Scientist: What is the target?

Colleague: Muconolactone delta-isomerase from Granulicella pectinivorans, or possibly one domain of it. The site is a helical stretch with neighbouring strands, where hydrophobic side chains lie among charged ones.

Scientist: The target sequence is: MKRLLLVLLSFAFLSAGLHAQGPVKTTRILAILTIKPGVQRSEFAKLMPDEVKATVRLYLEGKISEWYARGDGKGVVFLMDCATVDEAKALTAELPLDKAGYAEFTFMPLGPLTPLHWLLGDAPGQAAAK

The starting design, a 90-residue minibinder, is: MDEAAKEALEEFAGFMSPDTLEIVREVGEEYDADEEQTRFAAIAALMAAGSPAVTDDDPVDFKFGLAGQGKKTLEIVLETMERVEESLAQ

How do they meet?

Colleague: Mainly through binder helices 4 and 5, which cover the target's helical surface from R41 to L60, while helix 4 also reaches the strands around target W67 and V76. All structures and effects on binding here are computed predictions, not measurements.

Scientist: What does A67P do in the first round?

Colleague: Predicted binding is essentially unchanged. In this binder loop, proline rests against target W67 and Y68 just as alanine does. The starting design remains the current lead.

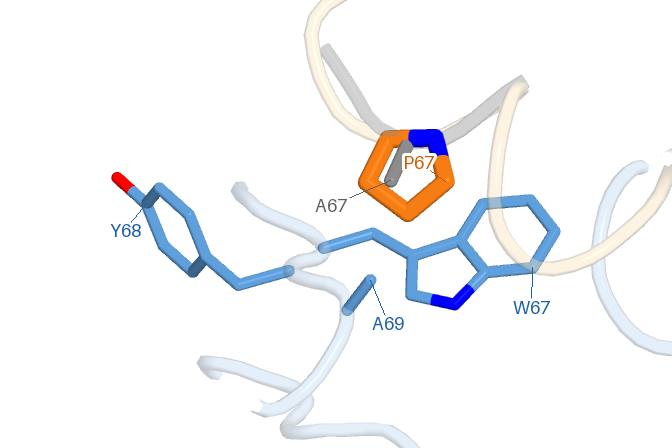
A67P beside target W67, Y68 and A69, with the old side chain gray, the new one orange and target residues blue. Here and below, any dashes link polar atoms that lie close in one sampled model; the discussion ignores those that don't recur across predictions.

Scientist: And E85Y, in helix 5?

Colleague: It weakens predicted binding and is dropped. Tyrosine replaces an awkward approach to the target's negative D50 with a hydrogen bond, but gives up the glutamate's salt bridge to target K53. That charge pair may be worth more.

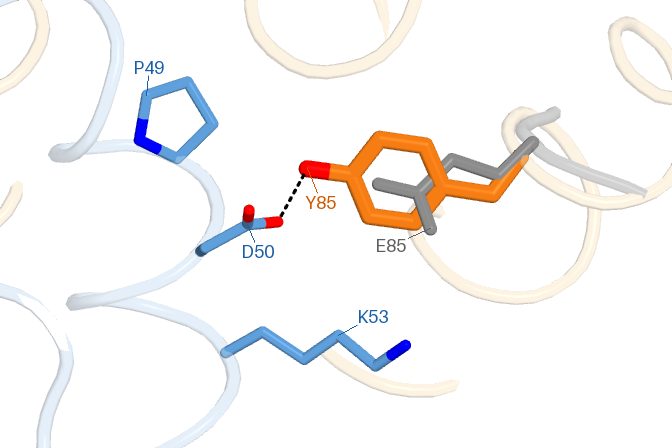
E85Y with target P49, D50 and K53.

Scientist: What about L66F, in helix 4?

Colleague: The prediction hardly moves, so leucine stays. The side chain trades target W67 for V52. Binder M47 and P59 gain contacts while D56 and D57 lose some, and these shifts may cancel out.

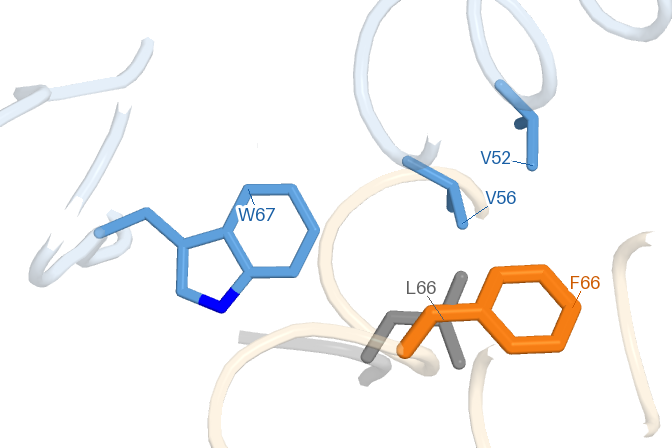
L66F with target V52, V56 and W67.

Scientist: How does V60L/L78V fare?

Colleague: Predicted binding is weaker, and neither is kept. In helix 4, the new leucine reaches target I35 but leaves M48, and binder D61 loses its salt bridge to target R41. In helix 5, the shorter valine keeps target V56 but loses K53 and R57. Either mutation could be responsible.

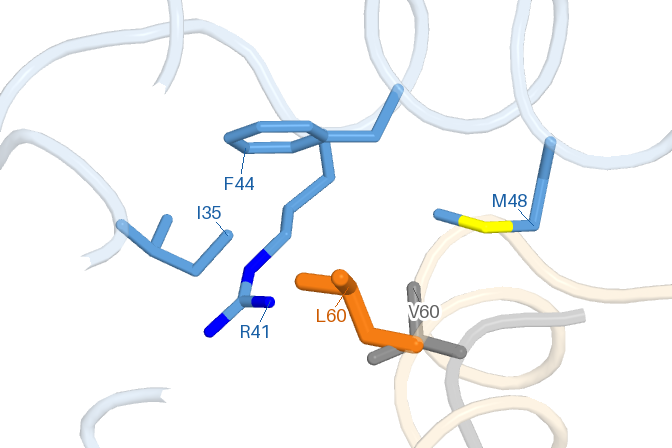
V60L with target I35, R41, F44 and M48.

Scientist: What happens with K63S?

Colleague: There is no real change in predicted binding, and the lead stands. This helix 4 lysine lies against target M48, E51, V52, T55 and W67, forming a salt bridge with E51, whereas serine only grazes M48 and V52. Apparently the lysine contributes little overall, perhaps because burying its charge offsets its contacts.

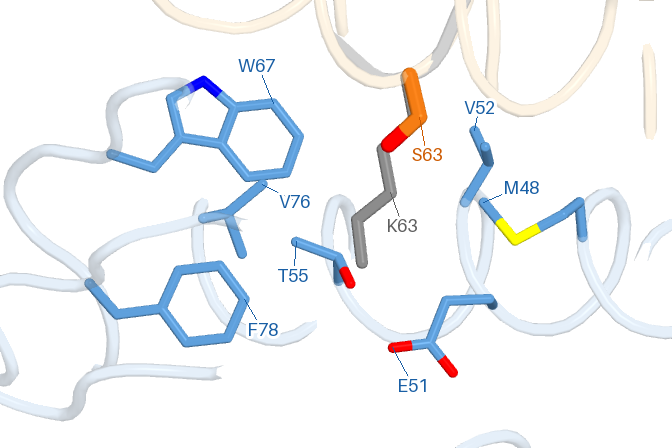
K63S with target residues including M48, E51, V52 and W67.

Scientist: And L78M?

Colleague: Weaker predicted binding, so it is set aside. Methionine touches the same target residues as leucine, K53, V56 and R57, with small shifts elsewhere. The contacts offer no clear explanation, though leucine's shape may simply fit better.

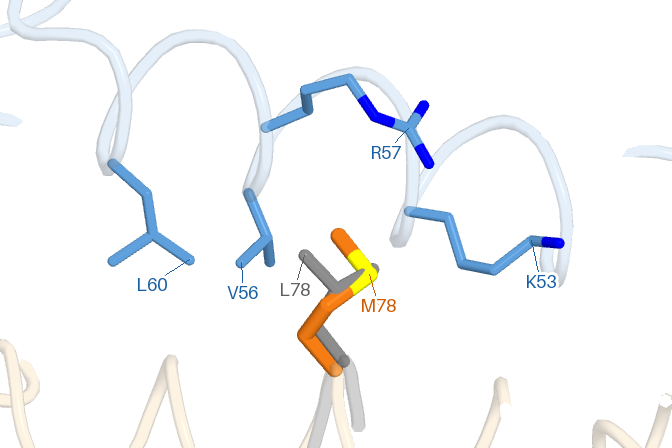
L78M with target K53, V56, R57 and L60.

Scientist: What does P59L do?

Colleague: Predicted binding is stronger, and this becomes the current lead. Proline in helix 4 touches only target M48, while leucine spans A45, M48 and P49. Covering more of that nonpolar patch plausibly helps, and removing proline may also steady the helix.

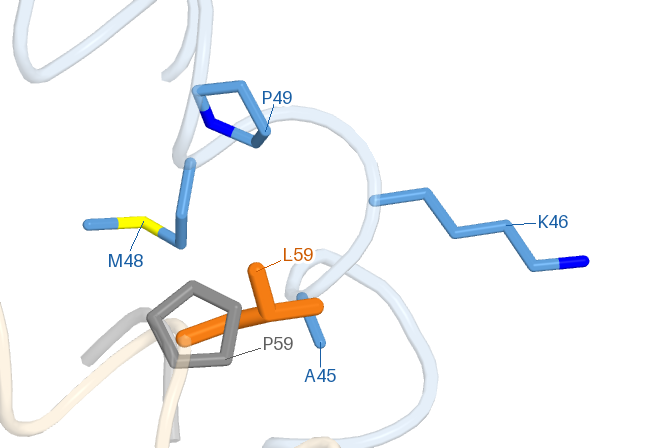
P59L with target A45, K46, M48 and P49.

Scientist: How about D32G?

Colleague: It leaves predicted binding about level and is not adopted. Neither aspartate nor glycine in this binder loop makes lasting contact with the target.

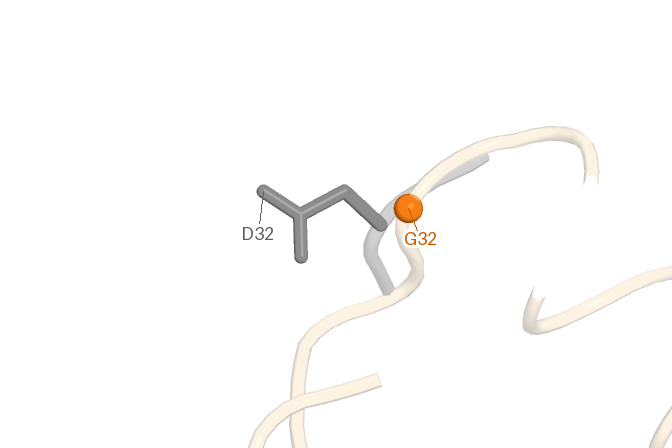
D32G, with no target residue near enough to be drawn.

Scientist: And M47L, in helix 3?

Colleague: Predicted binding is far weaker, so methionine stays. It sits against target P49, and with leucine the binder can no longer be placed reliably. A slender, flexible side chain may be needed there, but an uncertain structure cannot show why.

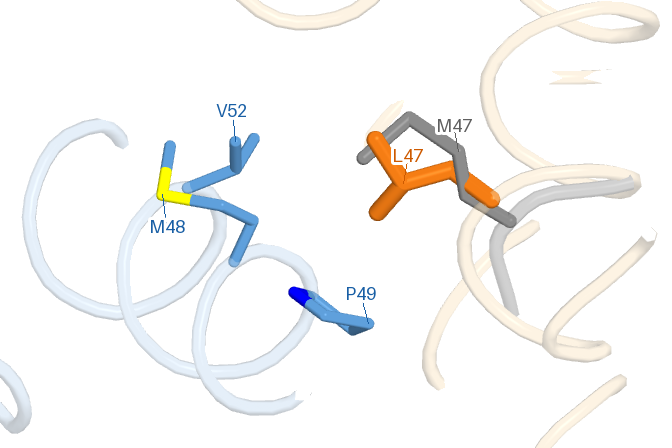
M47L with target M48, P49 and V52.

Scientist: What comes of L59Y/F64W?

Colleague: The pair weakens predicted binding and is discarded. Both helix 4 positions keep their target partners: A45, M48 and P49 for the tyrosine, and A69, G75 and V76 for the tryptophan. Extra bulk reaches nothing new, but the contacts don't reveal which mutation hurts.

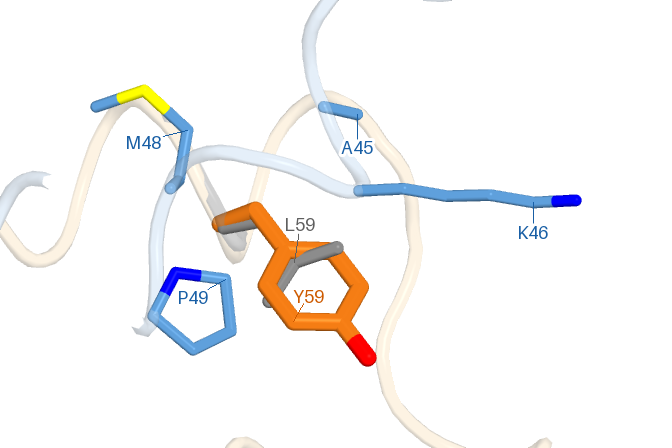
L59Y with target A45, K46, M48 and P49.

Scientist: And G68W/L78Y?

Colleague: Predicted binding comes out weaker, leaving the lead as it is. The loop glycine brushes target W67, while tryptophan finds no stable partner. The tyrosine adds target L60, but binder K71 loses that same contact, and binder E82 switches its salt bridge from target R57 to K53. Crowding or lost loop flexibility could be the cost.

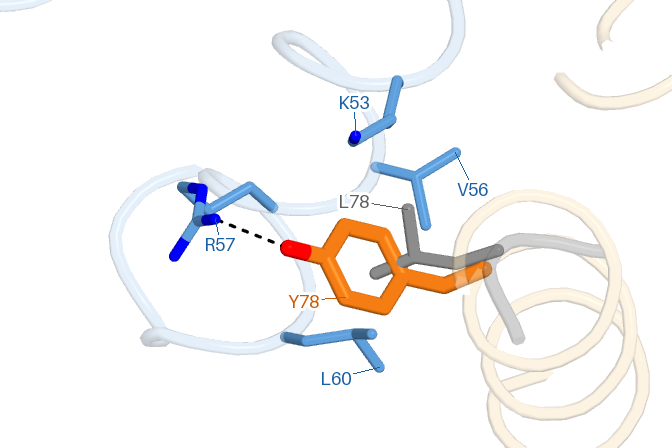
L78Y with target K53, V56, R57 and L60.

Scientist: What about D56F/D61E, both in helix 4?

Colleague: Predicted binding falls sharply, and both aspartates stay. Phenylalanine leaves target S42 and A45 for R41 and F44, which binder V60 stops touching. The longer glutamate keeps the charge but loses the salt bridge to R41. Together they seem to upset this end of the interface.

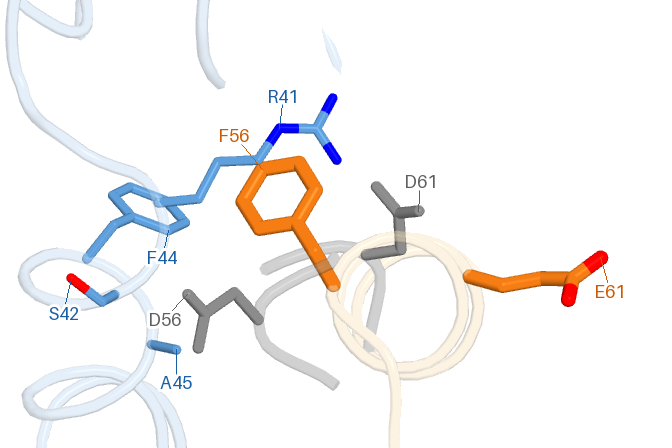
D56F/D61E with target R41, S42, F44 and A45.

Scientist: How does L59V/K63I do?

Colleague: It is predicted to bind much more weakly and is dropped. Valine retains only target M48. Isoleucine touches M48 and V52, without the lysine's polar links to E51 and T55, and binder D61 loses its bridge to target R41. Since serine is tolerated at 63, lost lysine contacts alone seem an unlikely cause. Reduced coverage at 59 may contribute, as may putting two beta-branched residues in a helix.

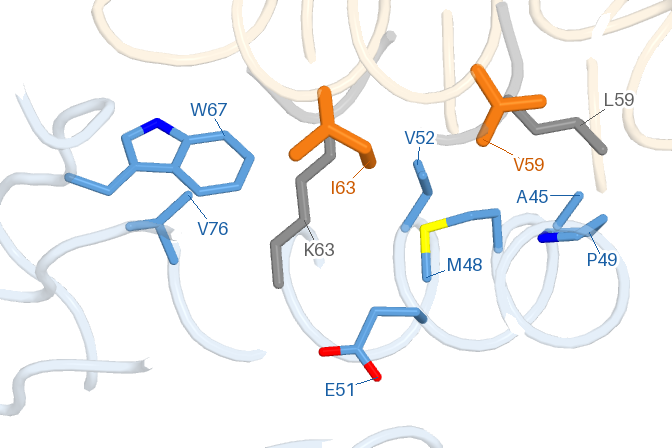
L59V/K63I with target residues including A45, M48, P49, E51 and V52.

Scientist: And G65A/A67P?

Colleague: This pair strengthens predicted binding and joins P59L in the current lead. The proline adds target A69 to W67 and Y68, and binder D57 gains a backbone hydrogen bond to target R41, though binder F64 leaves A69. The alanine has no steady target contact but could stabilize helix 4. A67P alone is neutral in the starting design and G65A is never isolated, so the credit goes to the pair.

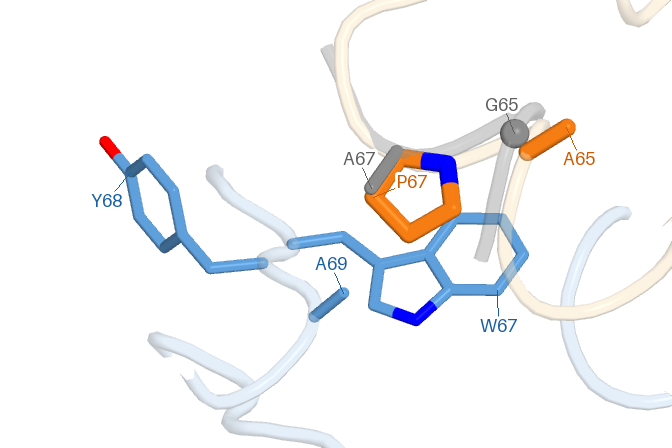
G65A/A67P with target W67, Y68 and A69.

Scientist: What does G68E/M81F give?

Colleague: Far weaker predicted binding, so neither carries forward. Glutamate makes no lasting target contact, and phenylalanine in helix 5 meets target P49 and K53 just as methionine does. Binder K63 loses target W67, and binder P67 loses A69. Replacing glycine may distort the loop, but the phenylalanine cannot be ruled out.

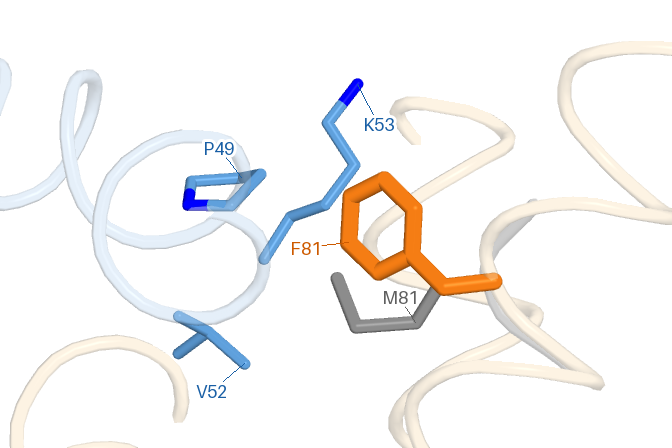
M81F with target P49, V52 and K53.

Scientist: How about D61E/L74M?

Colleague: Predicted binding weakens, and the lead is unchanged. Methionine in helix 5 adds target L60 and W67 to the leucine's V56 and Y59. However, glutamate again fails to pair with target R41, and binder D57 loses its backbone hydrogen bond there. Those losses may outweigh the extra packing.

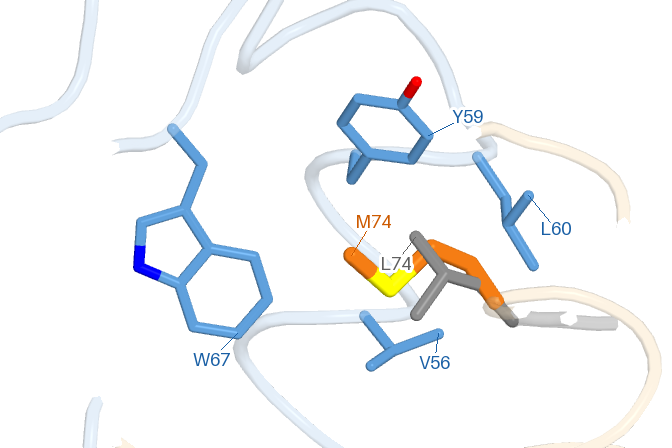
L74M with target V56, Y59, L60 and W67.

Scientist: And K63Y?

Colleague: Predicted binding is stronger, making this the current lead. By now the lysine touches target M48, E51, V52 and W67 without a salt bridge. Tyrosine keeps those partners and reaches V76 and L97, while binder G68 gains a backbone hydrogen bond with target W67. An aromatic ring seems to fill this largely hydrophobic pocket better than the other side chains tried.

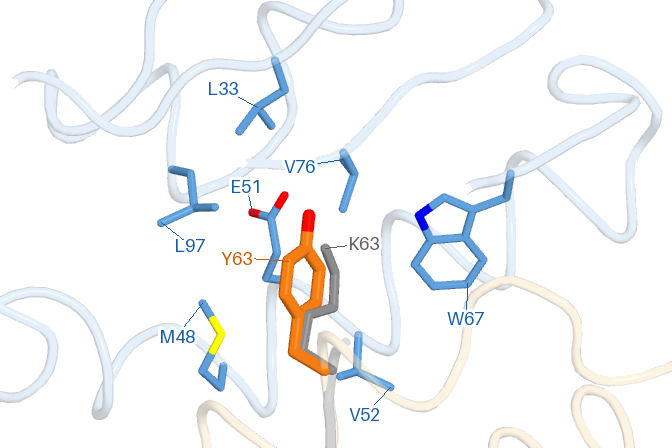
K63Y with target L33, M48, E51, V52, W67, V76 and L97.

Scientist: Which design is best overall?

Colleague: The one carrying P59L/K63Y/G65A/A67P. Its interface is confidently modelled, and its predicted binding is far stronger than at the start.

Its sequence is: MDEAAKEALEEFAGFMSPDTLEIVREVGEEYDADEEQTRFAAIAALMAAGSPAVTDDDLVDFYFALPGQGKKTLEIVLETMERVEESLAQ

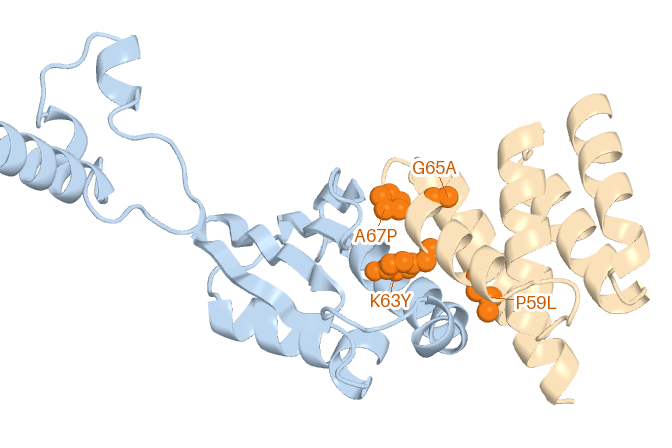
The final complex, with the target pale blue, the binder pale orange and side chains that differ from the start as orange spheres.

Scientist: So what does this target want from a binder?

Colleague: The predictions favor well-fitted nonpolar packing with charge pairs at the edges. On the binder, that means leucine at 59 over target A45, M48 and P49, tyrosine at 63 reaching target V76 and L97, methionine at 47 against target P49, and leucine at 78 along target K53, V56 and R57. Alanine at 65 and proline at 67 are favored together. Binder V60, F64, L74 and M81 complete the packing, although their replacements appear only in pairs.

For charges, the favored design keeps binder D57 and D61 beside target R41, and binder E82 and E85 beside target R57 and K53. The predictions argue against M47L, L78M and E85Y and, less certainly, against lengthening binder D61, replacing binder G68, or adding bulk that reaches no new surface.